Mutating a nanobody against a bacterial reverse transcriptase-like protein

Target protein: MTQLLIHTDGASRGNPGQAAYSFLVRKAGSIIKEDAGKLGIMTNNQAEYTALVHALEFALNTHPDADVIIHSDSELMVKQVQGEYKVKSEELKPLCFEARELISKMKGSVRLVHVRREQNKDADQLCNDALDDLR

Starting nanobody: QVKLEESGGGLVQAGRSLRLSCAASEHTFNLLYMGWFRQAPGKERESVAVIFNIGDRTSYADSVKGRFTISRDNAKKTLYLQMNSLKPEDTAVYYCAAFDGRSGNGFSWGQGTQVTVSS

In silico complex, binder last:
């Protein structure tokens, strides 16, 4: 059974501010995908959700049968997608809906795990690189 | 930047229908979703209906499910909201919105169109 370990990050410089997303995918210890890009002006939470949606789209399109563990340093997003926290922001509701729909289309399991920022440093660096035009 | 222009609002009796249109620019590629939001006087703007680029998935606010239908005509670059069985509580300014999840455009909003539902 294939397993993907994914780290996502969203960042903004200001809230709202110039934003970026990133995700990084490991399979059997090897990085098989790194993605990042600028998003324009948005809140940090919008950027976090956008990163999650892009990572889920990658997983669904390339490894629909994989078991997936997604790591994020956004406790709010992890808890909202899991259904533990209510989504009150009207701009976040569509993103949460899409994330849940993508998860439901995976044939393998999908688990979201909240991690501390120091455990998410590679994805954080990809965001910063995108914001600094180094990618 | 995506440019959005709404039309089709107006005054309508409860129980009747309206169809809103939103003309979108050539830059509708790479949008994560488009949708309709509304804001009644003294209230926060709320999501009404969205349509996602991938798979044409749709999502609706509970208050409008079964009454409102979002659709898109890609050839005309137009987003629609069909509003049936209108109620006074549907009275609001309706905004077309687009969310660009991959390029530097972020959120784009139209100017809004007023819908007033009289009893």
């Amino acid at each position: 059974m294939t397993q993907l370990l994914i780290h996502t990050d969203g960042a903004s410089r200001g809230n709202p501010g110039q934003a970026a997303y990133s995700f990084l995918v490991r399979k059997a210890g090897s990085i098989i995908k790194e993605d990042a890009g600028k998003l324009g002006i948005m809140t940090n939470n919008q950027a976090e959700y956008t990163a999650l949606v892009h990572a889920l789209e990658f997983a669904l399109n390339t490894h629909p049968d994989a078991d997936v563990i997604i790591h994020s340093d956004s406790e709010l997003m992890v808890k909202q997608v899991q259904g533990e926290y209510k989504v009150k922001s009207e701009e976040l509701k569509p993103l949460c809906f899409e994330a849940r729909e993508l998860i439901s289309k995976m044939k393998g399991s999908v688990r979201l795990v909240h991690v501390r920022r120091e455990q998410n440093k590679d994805a954080d660096q990809l965001c910063n690189d995108a914001l600094d035009d180094l990618r | 930047q995506v440019k959005l222009e709404e039309s089709g609002g107006g005054l309508v009796q409860a129980g009747r229908s309206l169809r809103l249109s939103c003309a979108a620019s050539e830059h509708t590629f790479n949008l994560l979703y488009m949708g309709w939001f509304r804001q009644a006087p003294g209230k926060e703007r709320e999501s009404v209906a969205v349509i996602f680029n991938i798979g044409d998935r749709t999502s609706y606010a509970d208050s409008v499910k079964g009454r409102f239908t979002i659709s898109r005509d890609n050839a005309k670059k137009t987003l629609y909201l069909q509003m049936n069985s209108l109620k006074p509580e549907d009275t609001a300014v309706y905004y077309c919105a687009a969310f660009d999840g991959r390029s530097g455009n972020g959120f784009s909003w139209g100017q809004g169109t007023q819908v007033t539902v009289s009893s």

The site is a largely helical face of the target, where Val53, Pro94, Leu95 and Phe97 offer nonpolar surface beside acidic Glu57 and Glu98. It is bordered by a strand running from Lys38 to Met42 and a loop bearing Glu90 and Glu91. The nanobody, numbered sequentially rather than by an antibody scheme, meets it with all three CDRs and some framework. Every structure and outcome here is a prediction, with no binding measurement behind it. Each variant is compared with its parent, the best design so far.

The first mutation, F52R, replaces a CDR2 ring that rests on the target's Pro94, Phe97 and Glu98. The variant ranks far worse and cannot be placed with confidence. Although an acid is nearby, arginine probably covers the proline and phenylalanine poorly.

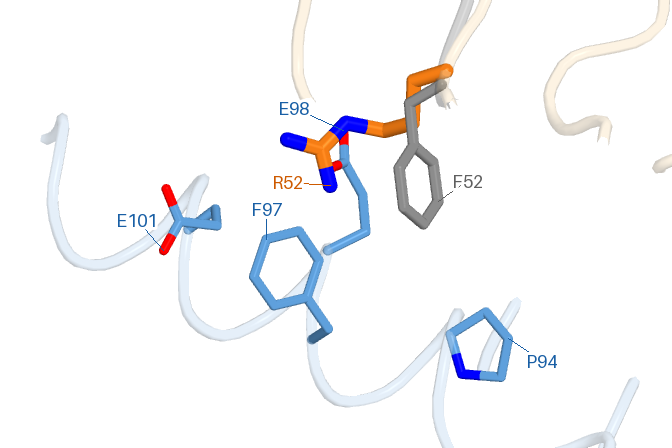
F52R on the parent's pose, with the old side chain gray, the new one orange and target Pro94, Phe97, Glu98 and Glu101 blue. Throughout, dashed lines are the polar contacts of just the one model drawn; the text counts only contacts that most of the models share.

G106T alters a CDR3 glycine whose backbone hydrogen-bonds to the backbone of target Leu39. It ranks much lower, with no reliable pose. A branched side chain may crowd this close approach or disfavor the bend it requires.

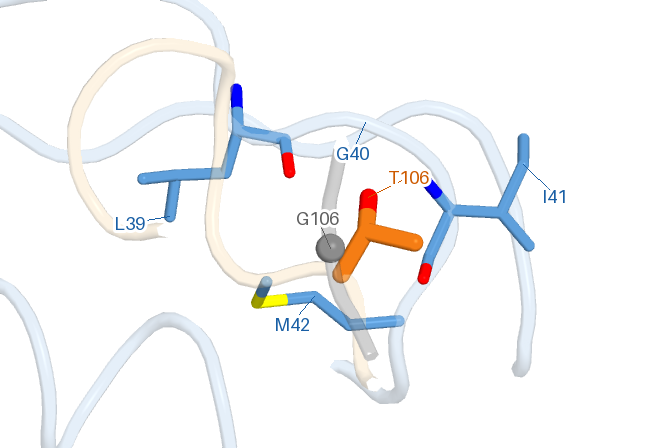
G106T on the parent's pose, beside target Leu39 through Met42.

Next door, F107A removes a ring that lies against target Glu91. By the score this is far inferior, and the binding mode becomes uncertain. Alanine may leave too large a gap to support the loop.

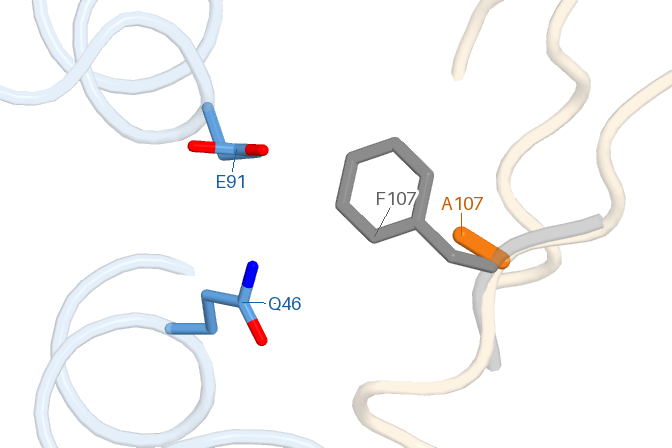
F107A on the parent's pose, near target Gln46 and Glu91.

Y33V and G101D come together. Tyr33 in CDR1 covers target Pro94 and Leu95, while the backbone of Gly101 in CDR3 hydrogen-bonds to target His54. The pair ranks far worse, and no dependable complex emerges. Lost aromatic surface or crowding at the glycine could each be responsible.

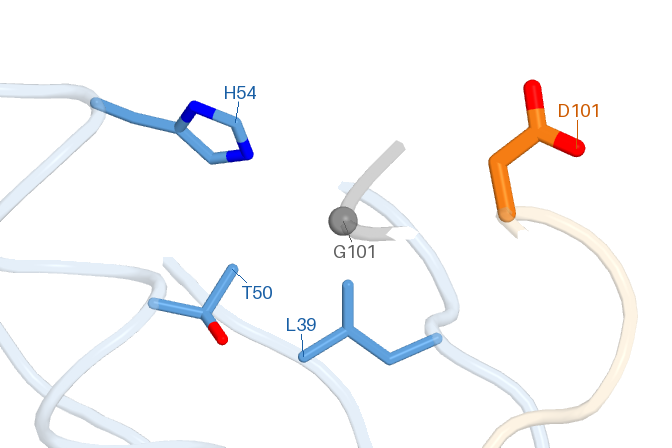
G101D on the parent's pose, with target Leu39, Thr50 and His54.

G101P changes the same glycine, accompanied by N105R at a CDR3 residue that only grazes target Leu39. The model finds this variant much less likely to bind and settles on no pose. Proline restricts the backbone and lacks an amide hydrogen, which could disrupt the His54 bond, but its effect is not isolated.

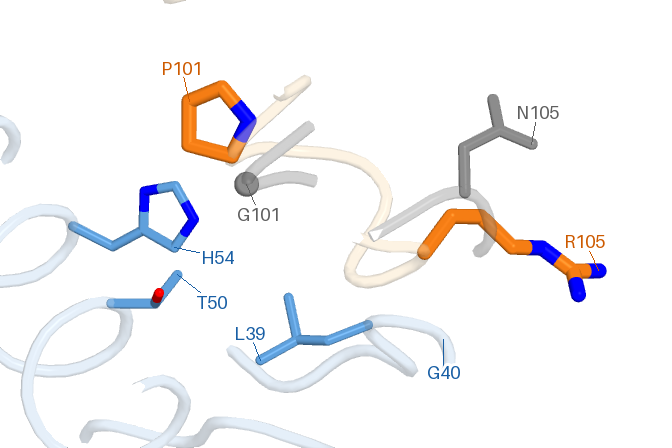
G101P and N105R on the parent's pose, near target Leu39, Gly40, Thr50 and His54.

F107M puts a flexible chain in place of the ring against target Glu91. It ranks far better and becomes the parent. Met107 only brushes target Ile41, Gln46 and Glu91, but other binder residues gain contacts: Tyr33 hydrogen-bonds to the Glu91 backbone, Ser47 adds a bond to Glu90, and Trp109 settles against Glu91. Methionine plausibly fills space that alanine leaves empty while letting its neighbors seat better than phenylalanine does.

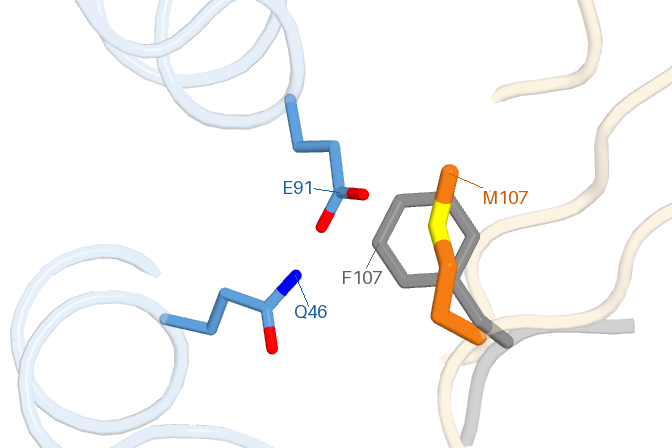
F107M beside target Gln46 and Glu91.

R102Y changes a CDR3 arginine that, in this parent, leans on target His54. The variant ranks higher and is carried forward. Tyrosine keeps that contact and also touches and hydrogen-bonds to target Glu57, although binder Arg57 stops packing against target Lys105. A ring tipped with a hydroxyl seems well suited to spanning the histidine and the acid.

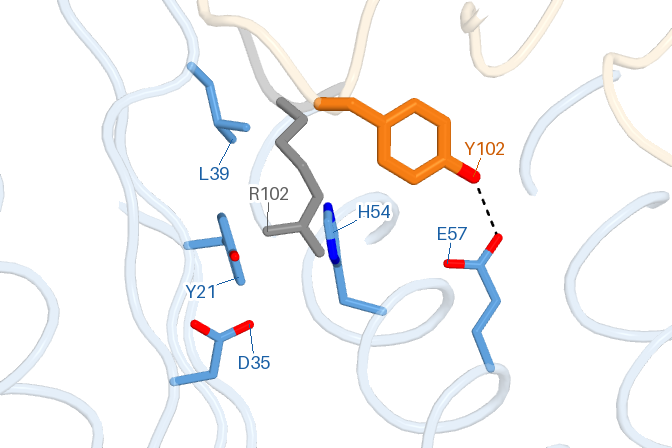
R102Y among target Tyr21, Asp35, Leu39, His54 and Glu57.

F52R is now tried in this parent, where the ring still sits on target Pro94, Phe97 and Glu98. Once more it ranks far lower, without a trustworthy pose. The gains elsewhere apparently cannot make up for the substitution.

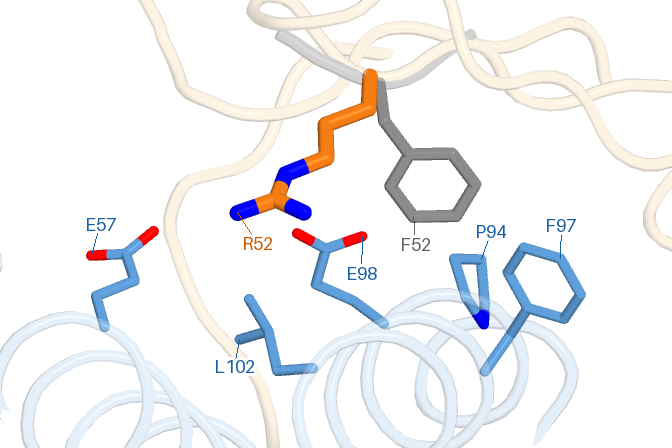
F52R on the parent's pose, with target Glu57, Pro94, Phe97, Glu98 and Leu102.

F99L shrinks a CDR3 residue touching target Met42, Gln46 and Leu95, and N105R again replaces the asparagine at the edge of target Leu39. The result is far inferior by the score. Leu99 loses Gln46, and Arg105 makes only the same glancing contact. Binder Leu32 gains target Thr50, while Tyr102 no longer packs against target Glu57. Looser packing may contribute, but the cost cannot be assigned to either mutation.

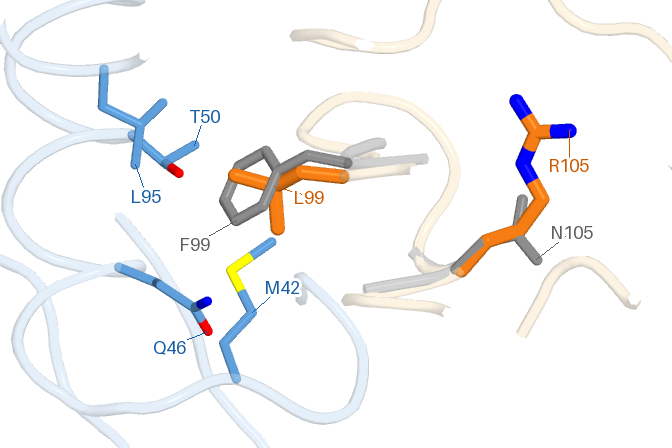
F99L and N105R, with target Met42, Gln46, Thr50 and Leu95.

Y33F removes just the hydroxyl from the tyrosine that covers target Pro94 and Leu95 and bonds to the Glu91 backbone. This ranks much worse. The ring keeps both packing contacts, so the missing hydrogen bond is the likely cause.

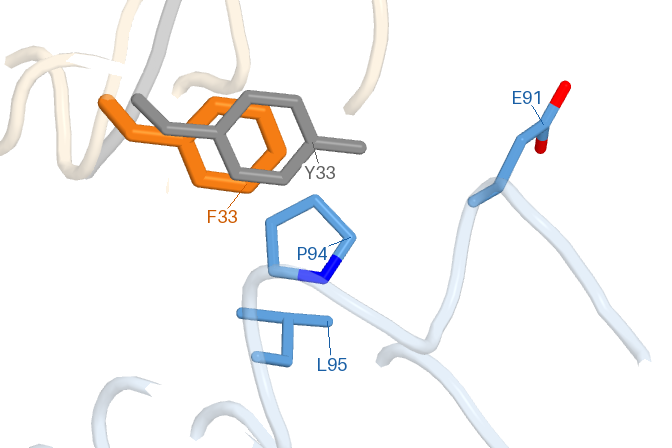
Y33F beside target Glu91, Pro94 and Leu95.

F52K and F99L replace two rings, one on target Pro94, Phe97 and Glu98, the other on Met42, Gln46 and Leu95. The variant is less likely to bind, by the model. Lys52 forms a salt bridge with Glu98 but gives up Pro94 and Phe97. Leu99 again loses Gln46, and binder Leu32 reaches target Thr50. The charge pair seems insufficient to repay the combined loss of packing.

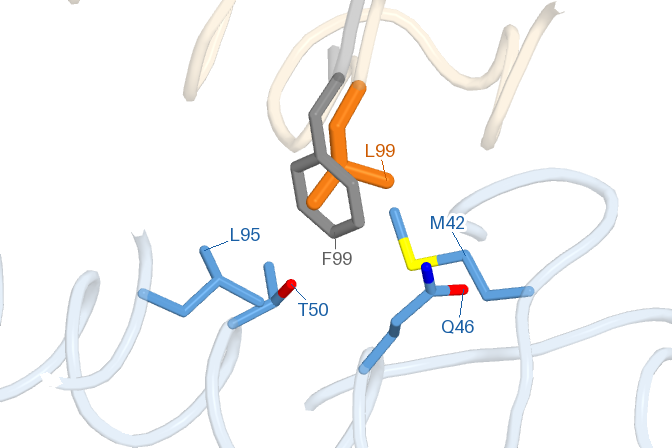
F99L near target Met42, Gln46, Thr50 and Leu95.

L32I reshapes a CDR1 residue lying on target Val53, Leu95 and Glu98, while V50S makes a CDR2 contact with target Pro94 small and polar. Together they rank far lower and yield no convincing pose. Either branching nearer the backbone or losing nonpolar cover could spoil the fit.

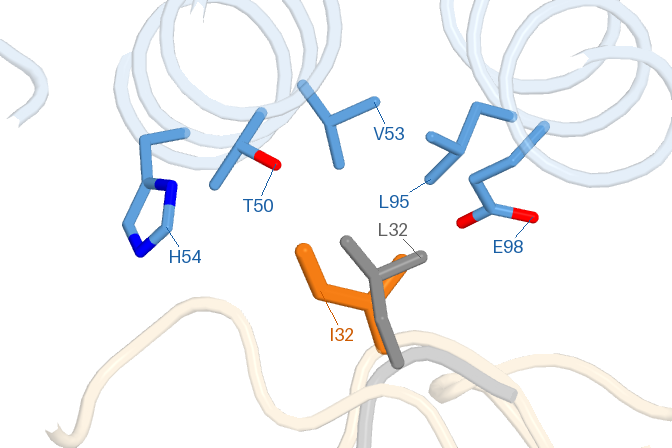
L32I with target Thr50, Val53, His54, Leu95 and Glu98.

Y33F is next paired with F99L, changing the residue bonded to the target's Glu91 backbone and the ring on Met42, Gln46 and Leu95. The combination ranks worse. The hydrogen bond and the Gln46 contact both disappear, binder Leu32 trades target Val53 for Thr50, and Tyr102 loses its packing on target Glu57. The drop is smaller than with Y33F alone, which the contacts do not explain, so Leu99 may not be harmful in every setting.

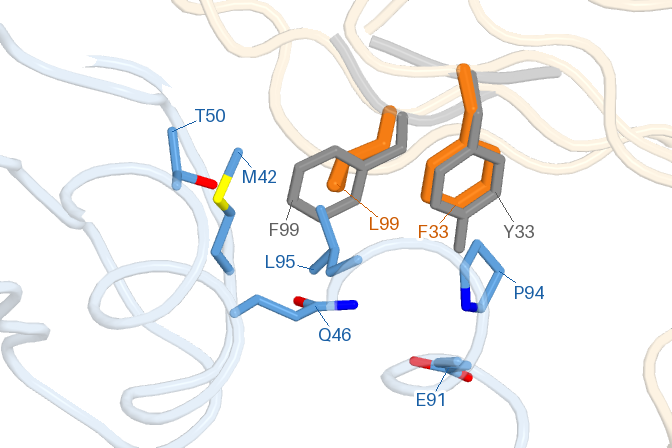
F99L and Y33F among target Met42, Gln46, Thr50, Glu91, Pro94 and Leu95.

L31F changes a CDR1 residue with no persistent target contact, and I54R a CDR2 residue that just skims target Glu57. This variant is superior by the score and takes over as parent. Phe31 still has no lasting contact, while Arg54 lies against Glu57 without a salt bridge, and binder Glu46 leaves target Glu90. Longer reach at 54 may help, though an indirect effect of Phe31 remains possible.

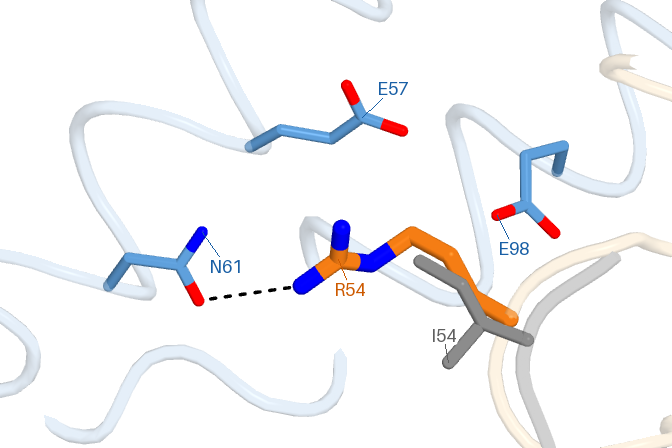
I54R near target Glu57, Asn61 and Glu98.

R54H then exchanges that arginine, resting on target Glu57, for histidine. The ranking is essentially unchanged, and the parent is kept. The histidine holds the same contact, while binder Arg57 picks up target Glu101 and Ser59 touches target Phe97. A full positive charge therefore appears unnecessary here.

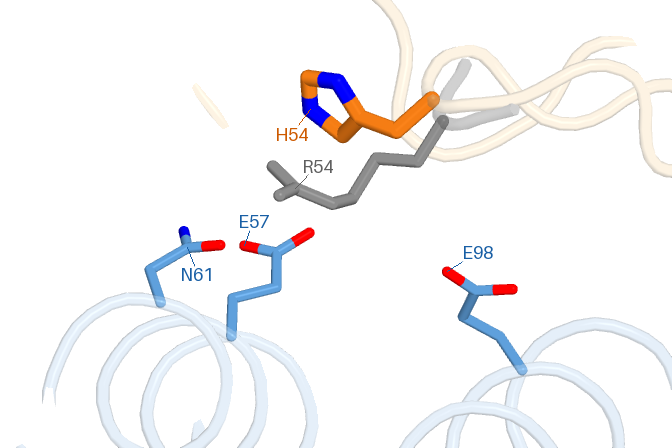
R54H near target Glu57, Asn61 and Glu98.

R57W replaces a CDR2 arginine that forms a salt bridge with target Glu98 but sits near the like charge of Lys105. With it comes G104D, at a CDR3 glycine lightly touching target Lys38, Leu39 and Gly40. The variant ranks far worse, and the pose moves. Trp57 lies on target Glu101, Leu102 and Lys105, and Asp104 hydrogen-bonds to target Gln18 and the Gly40 backbone. However, the salt bridge is gone, binder Leu32 leaves target Val53 and Leu95, and Tyr102 loses its bond to target Glu57. The new peripheral contacts seem to come at the expense of central ones, and either mutation could drive the shift.

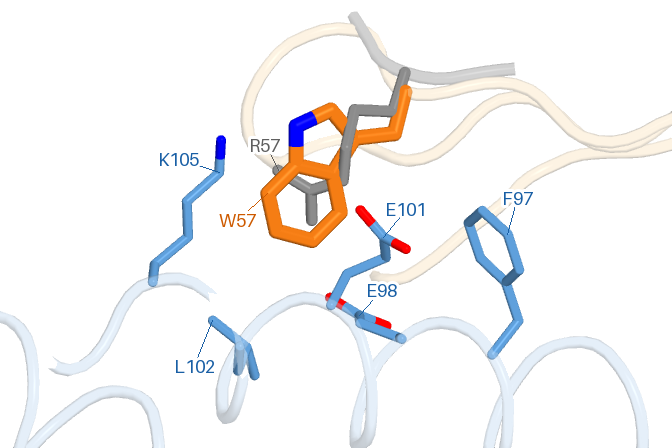
R57W with target Phe97, Glu98, Glu101, Leu102 and Lys105.

The best design overall carries L31F, I54R, R102Y and F107M. It ranks far better than the starting nanobody, and its interface is predicted with confidence.

Final nanobody: QVKLEESGGGLVQAGRSLRLSCAASEHTFNFLYMGWFRQAPGKERESVAVIFNRGDRTSYADSVKGRFTISRDNAKKTLYLQMNSLKPEDTAVYYCAAFDGYSGNGMSWGQGTQVTVSS

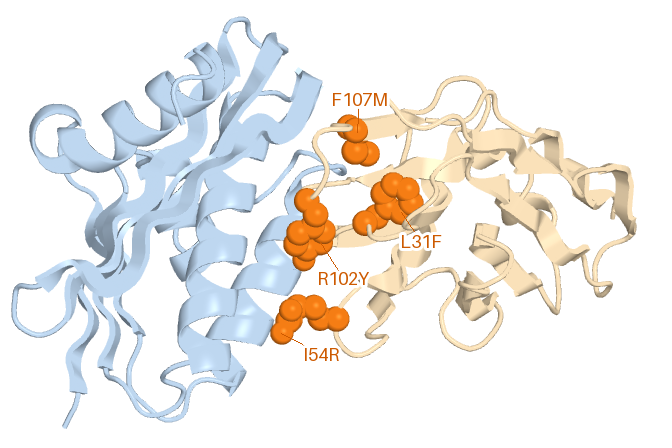
The final complex, with the target pale blue, the binder pale orange and the changed side chains as orange spheres.

Against this target, the predictions favor a nonpolar center with well-placed hydrogen bonds around it. The binder's best-supported choices are Phe52 over target Pro94 and Phe97, Tyr33 with its hydroxyl on the target's Glu91 backbone, Tyr102 across target His54 and Glu57, and a flexible methionine at 107. Binder position 54 accepts arginine or histidine. Gly106 should stay, preserving the backbone bond to target Leu39.

Binder Leu32, Val50 and Phe99 complete the nonpolar packing, Gly101 bonds to target His54, and Arg57 pairs with target Glu98. Keeping these is sensible, though they were changed only in combinations. Framework residues Phe37, Ser47 and Trp109 hold the target's Glu90–Glu91 loop but are untested. The predictions argue against trading the ring at 52 for a basic side chain, removing the hydroxyl at 33, shrinking 107 to alanine, or adding edge contacts that displace the center.